Biochemist: The target is a HIT family protein, with this sequence: MTVFSKIIKGEIPGYKIAEDDHFYAFLDVFPLVPGHTLVIPKYEVDKFLDMKDDYLSKVLLFAKPIAQAIERAFPCNRVGLSVVGLEVPHAHLHLVPLNTMNDINFTRGKMNRTPDELKADQEKILKELNKH

The starting minibinder is: GISFFELLVEEAKKFSERNGVSEEEFEEIVKELEKNEGNKRSLLDIIMKFIEKNGGSDDGISTFREIFYYLVDSGDEELLAYFQELAQKIFNQ

Modelled complex:
């Protein structure tokens, strides 16, 4: 069972952004920039492209309003989307607020954020999601 | 749930498999963790040094996520702060 599955099940605390029948969204606790959010399927699959077609066809529609909320919540030019998948064997889509190419640097760009800072980031995104 | 010691032994095993750490070096870190089982700060010092020494291009972020979530869930704020100080040294490139 992956750490992401434990978060979905509520066995460990996460910084939840959104959820539907197929997907769960939450903050990366070692983000590249403030607001960096992960979108995952609610079942374990390692490689993103091994996701069931039913899930794969829906994931970007789930992610779109979340990315729009992030863009409003954080000063950024746009939200970048990325699939990598080398760190955790649970398919995940990265939603990253971007201003420069350096903002999406998975090898050396990770930052440390306290629980209070993550809570504040979460609240900013949730506020934007709830405006509609 | 598992103890903090058990978590770190599991994480050391996963990290070793991922990075091709020798069986001898893995056995040495398990023994060092065992010797320090009652001292959570020492356990963190041991695992962080192991990651730094043996990671190469693997910055240990998968292990750091497991530790972060465990410490948040346990409510041990002082140990979490100590862990984040150690992690910050690794993130400063």

Structural biologist: All the structures and binding effects we discuss are computed predictions, not measurements.

Biochemist: The first candidate is F64→I/F91→W. Both binder phenylalanines touch target F30, and F91 also reaches target M111 and N112. Does it bind more tightly than the start?

Structural biologist: No, predicted binding is weaker, so the start stays. Both replacements still meet F30, but W91 trades M111 and N112 for target K110, and binder F83 loses F30. Packing there may be disturbed.

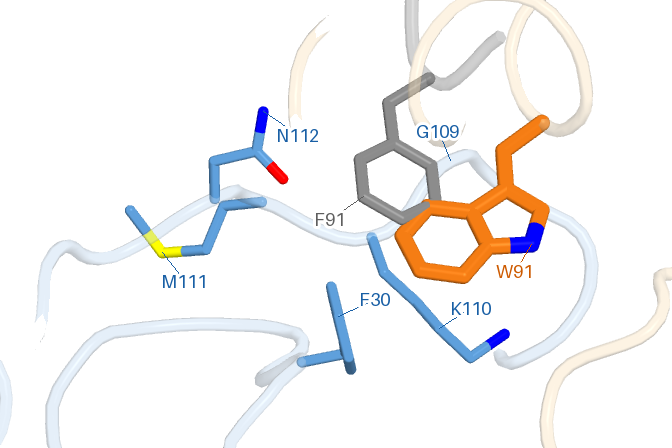
F91→W near target F30 and K110, with the old side chain gray, the new one orange and target residues blue. Each close-up shows one of several predicted models, with close polar atoms joined by dashes; some don't hold up in repeat predictions, and the text doesn't count them.

Biochemist: Binder D59 forms a salt bridge with target K110, while E66 and D73 touch target V3 and P13, respectively. Should I prioritize D59→S/E66→L/D73→E?

Structural biologist: Yes, predicted binding rises, making this the best design so far. S59 and E73 make little contact, but binder D58 takes over the bridge. Leucine may suit nonpolar V3, though no edit can be credited alone.

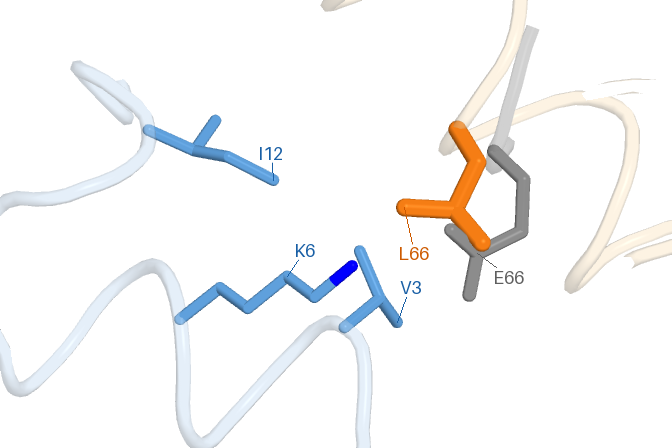
E66→L beside target V3, K6 and I12.

Biochemist: Building on that, binder F64 and F91 touch target F30, and Y69 lies against target V3, I7, I12, G14 and V29. Does F64→I/Y69→I/F91→H attach better?

Structural biologist: No, it is predicted to attach far less well and is dropped. No reliable arrangement emerges, so lost aromatic packing is only a guess.

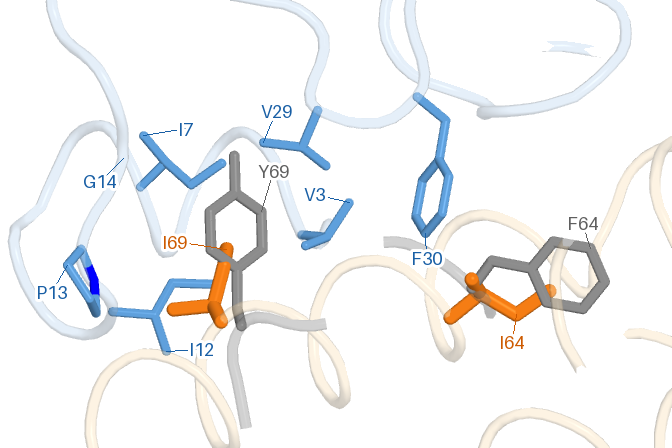
Y69→I and F64→I with target I7, I12, V29 and F30.

Biochemist: Binder R65 forms salt bridges with target D28 and E87, while I61 and F91 contact target F30. Is binding impaired by I61→Y/R65→Y/F91→K?

Structural biologist: No, predicted binding is preserved, though the edits aren't kept. Y65 hydrogen-bonds to D28 and spreads over nearby nonpolar residues, Y61 adds target K110, and K91 loses F30. Gains and losses may cancel.

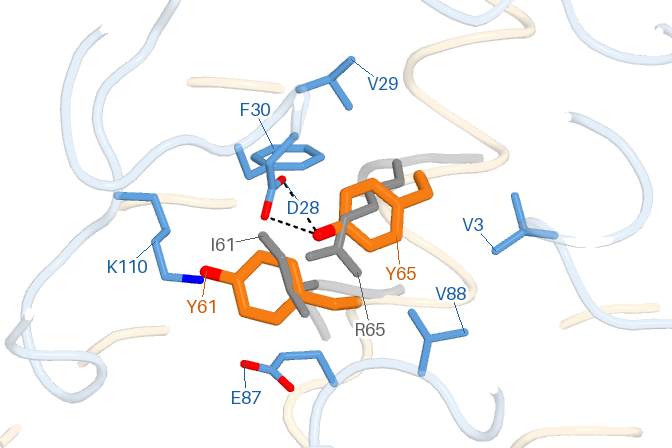
R65→Y and I61→Y with target D28, F30, E87 and K110.

Biochemist: Binder D58 pairs with target K110, and F83 rests on target F30. Can I order D58→M/F83→I without risking binding?

Structural biologist: No, expect a large drop. The binder can't be placed reliably, so contacts offer no explanation, though losing either the charge or the ring could matter.

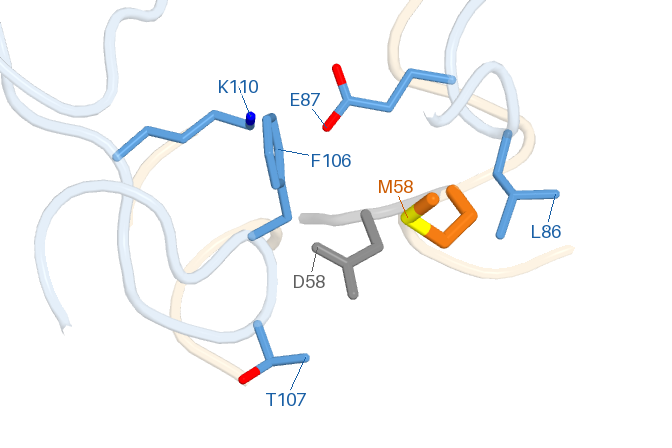
D58→M near target E87 and K110.

Biochemist: Take R65→K/Y69→I/F91→L, whose original residues touch target D28, I7 and F30, respectively, among others. Does it bind more tightly than the best design so far?

Structural biologist: No, modelled binding is far weaker. K65 bridges to D28 but not target E87, I69 loses target V3 and V29, and L91 keeps F30. Binder F68 also loses F30, so the damage may be widely spread.

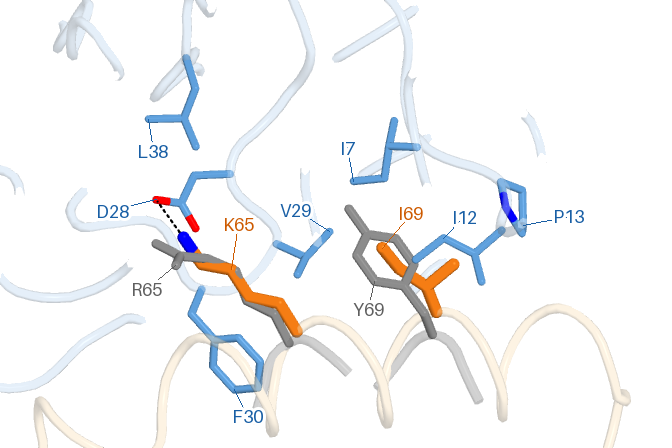
R65→K and Y69→I with target I7, I12, D28 and V29.

Biochemist: Binder L80 touches target P115, away from the acids that R65 pairs with. Should I prioritize R65→Y/L80→A?

Structural biologist: No, predicted binding falls sharply. Y65 again hydrogen-bonds to target D28, but A80 makes no lasting contact. Since Y65 is tolerated in an earlier candidate, I suspect alanine is too short to reach the proline.

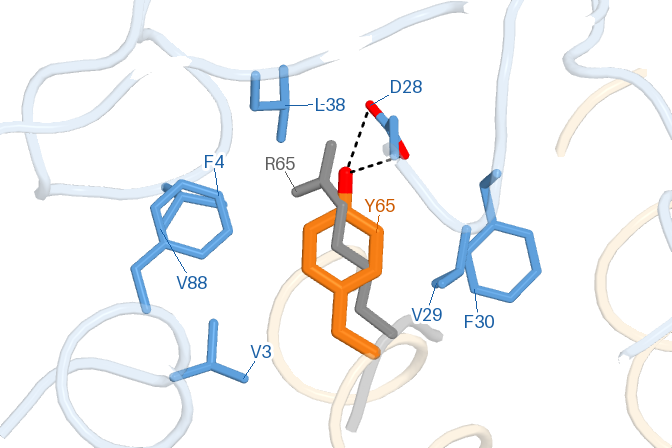
R65→Y among target V3, F4, D28 and F30.

Biochemist: Binder L66 sits against target V3, and L80 against target P115. Does L66→M/L80→K attach better?

Structural biologist: No, far less well in the prediction, with no trustworthy structure to inspect. A charged lysine may suit the nonpolar proline ring poorly, but the edits aren't separated.

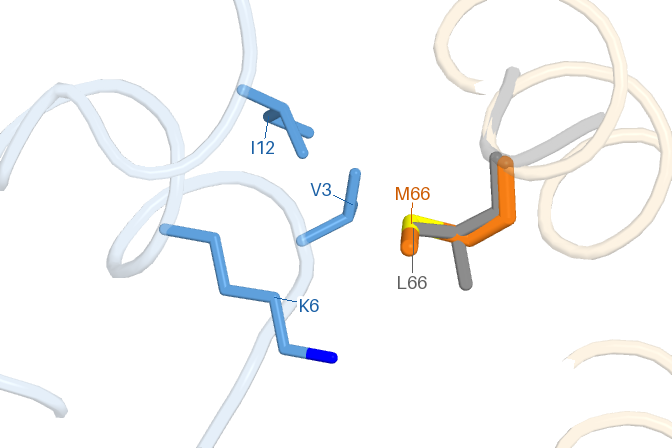
L66→M near target V3, K6 and I12.

Biochemist: Binder R65 pairs with target D28 and E87, and F68 contacts target V29, F30, P115 and L118. Is binding impaired by R65→I/F68→H?

Structural biologist: Yes, predicted binding is impaired. I65 touches target V3 and F30 but cannot bond with the acids, and the more polar H68 retains only V29. Either loss could contribute.

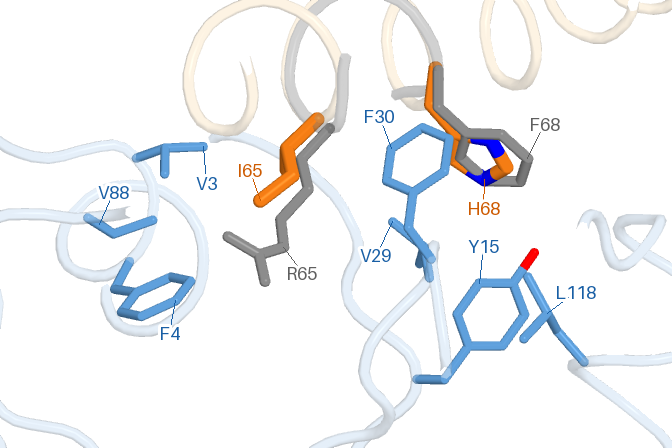
R65→I and F68→H with target V3, V29, F30 and L118.

Biochemist: Binder F64 meets target F30, and Y69 covers the patch around target I7 and I12. Can I safely order F64→N/Y69→R?

Structural biologist: No, binding is expected to drop steeply. There are no dependable contacts to read, but polar and charged groups plausibly fit these greasy surfaces badly.

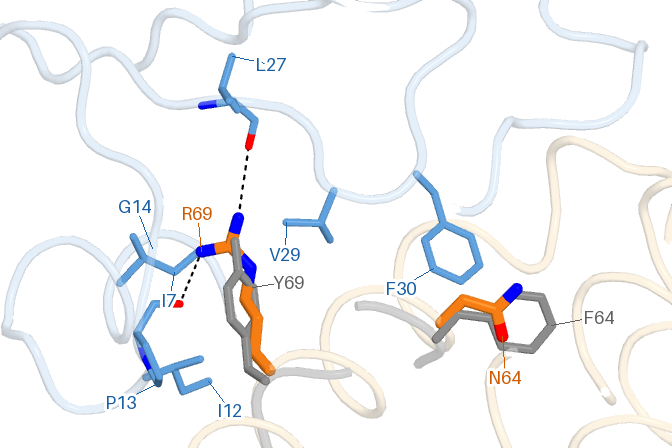
Y69→R and F64→N with target I7, I12 and F30.

Biochemist: Binder L66 touches target V3, at the edge of that same patch under Y69. Does L66→M/Y69→N bind more tightly?

Structural biologist: No, computed binding is weaker. M66 adds target K6 and I12, but N69 reaches only target I12 and P13. Asparagine probably cannot replace the ring's broad coverage.

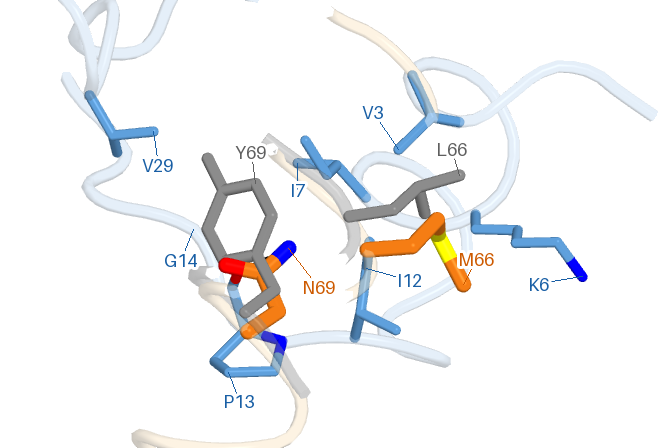
Y69→N and L66→M with target V3, K6, I12 and P13.

Biochemist: Binder F91 lies against target F30, G109 and K110. Should I prioritize F91→A?

Structural biologist: No, predicted binding falls. Alanine merely grazes G109. As a lone edit, it suggests this position needs enough bulk to reach F30 and K110.

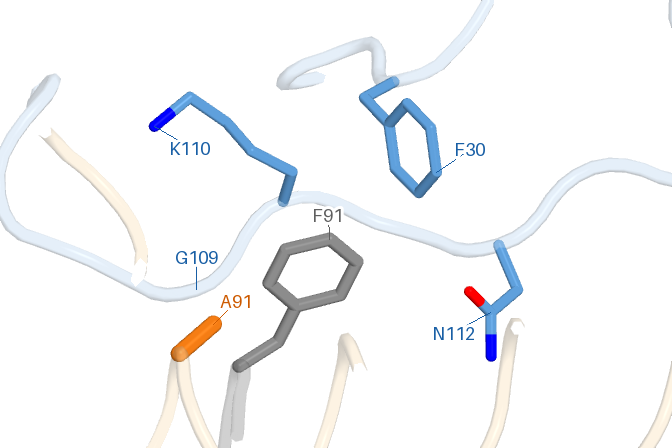
F91→A beside target F30, G109 and K110.

Biochemist: Binder R65 still touches target F4 and V29 and bridges to target D28 and E87. Does the binder attach better after R65→Y alone?

Structural biologist: Yes, it is predicted to attach better and becomes the best design so far. Tyrosine hydrogen-bonds to D28 and contacts target V3, F4, V29 and F30, so wider packing apparently outweighs the lost salt bridges. This also points to L80→A as the harmful half of the earlier pair.

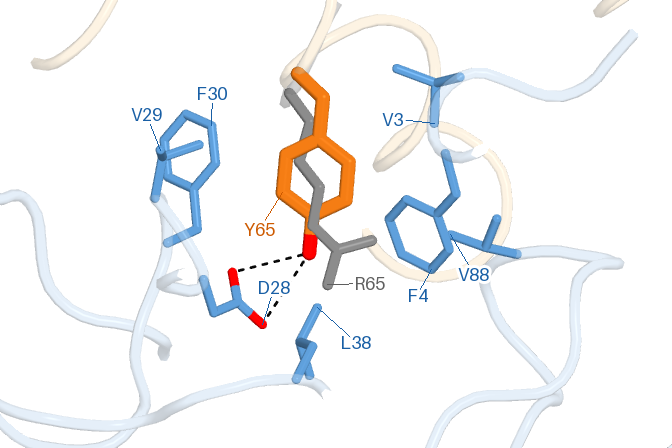
R65→Y with target V3, F4, D28, V29 and F30.

Biochemist: In that design, G60 has no stable target contact, and F91 still meets target F30, G109 and K110. Is binding impaired by G60→S/F91→L?

Structural biologist: Not at all; predicted binding is enhanced, and both edits carry forward. L91 keeps F30 and K110, binder A87 gains F30, and binder N92 engages target R108 and K110. Leucine may let its helix settle closer, while S60, still without a steady contact, may stiffen its own helix. Either could be responsible.

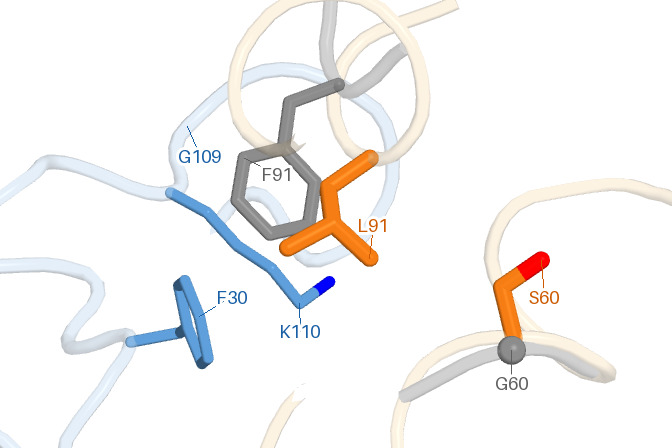
F91→L and G60→S with target F30, G109 and K110.

Biochemist: Binder N92 now touches target R108 and hydrogen-bonds to the backbone of target K110. Can I order N92→I without worrying?

Structural biologist: No, binding is expected to drop. Isoleucine only brushes target T107 and G109, and its side chain cannot form that hydrogen bond, which probably explains the loss.

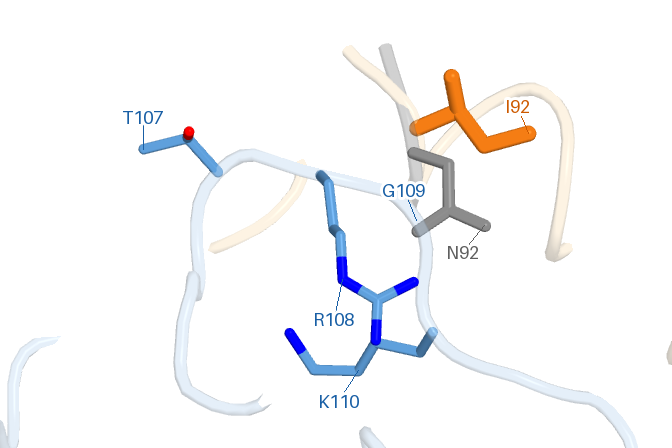
N92→I beside target T107, R108, G109 and K110.

Biochemist: Binder E17, in the first helix, has no lasting target contact, and L66 touches target V3. Does E17→K/L66→E bind more tightly?

Structural biologist: No, predicted binding is essentially unchanged, so neither edit is kept. E66 still touches V3 and adds a salt bridge to target K6, suggesting leucine isn't essential here.

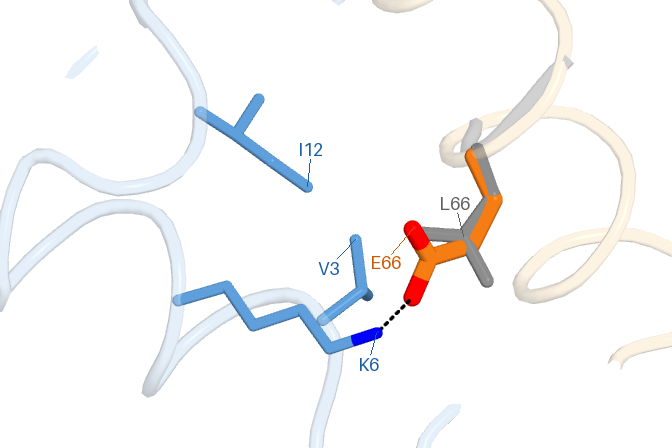
L66→E near target V3, K6 and I12.

Biochemist: Which design is best overall?

Structural biologist: The one carrying D59→S/G60→S/R65→Y/E66→L/D73→E/F91→L, predicted to bind far better than the start, with a confidently modelled interface: GISFFELLVEEAKKFSERNGVSEEEFEEIVKELEKNEGNKRSLLDIIMKFIEKNGGSDSSISTFYLIFYYLVESGDEELLAYFQELAQKILNQ

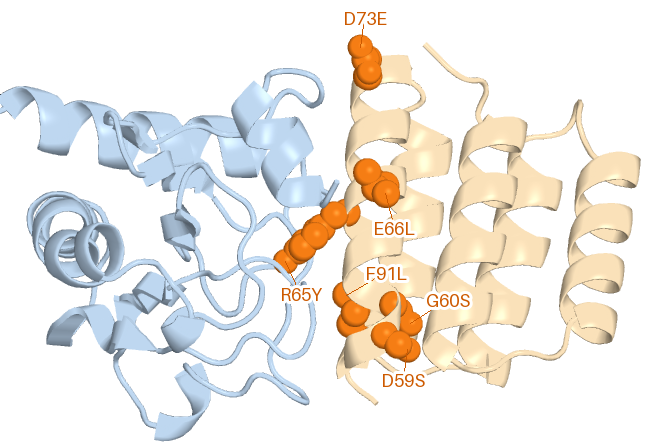
The final complex, with the target pale blue, the binder pale orange and side chains that differ from the start as orange spheres.

Biochemist: So what does this target want from a binder?

Structural biologist: The predictions favor a largely nonpolar face on the binder's fourth and fifth helices. Binder I61, F64, F68, F83, A87 and L91 surround target F30, Y69 covers target I7, I12 and V29, and L80 reaches target P115. At binder position 65 they favor tyrosine, which combines ring packing with a hydrogen bond to target D28. Polar binder residues Q84, Q88 and N92 hydrogen-bond along the target loop from K110 to R113, while position 66 appears to accept leucine or glutamate.

They disfavor alanine at binder position 80 or 91, and isoleucine in place of N92. Candidates that remove the ring at 64, 68, 69 or 83 also all fare worse, so those aromatics are best retained, although each is changed only alongside other edits.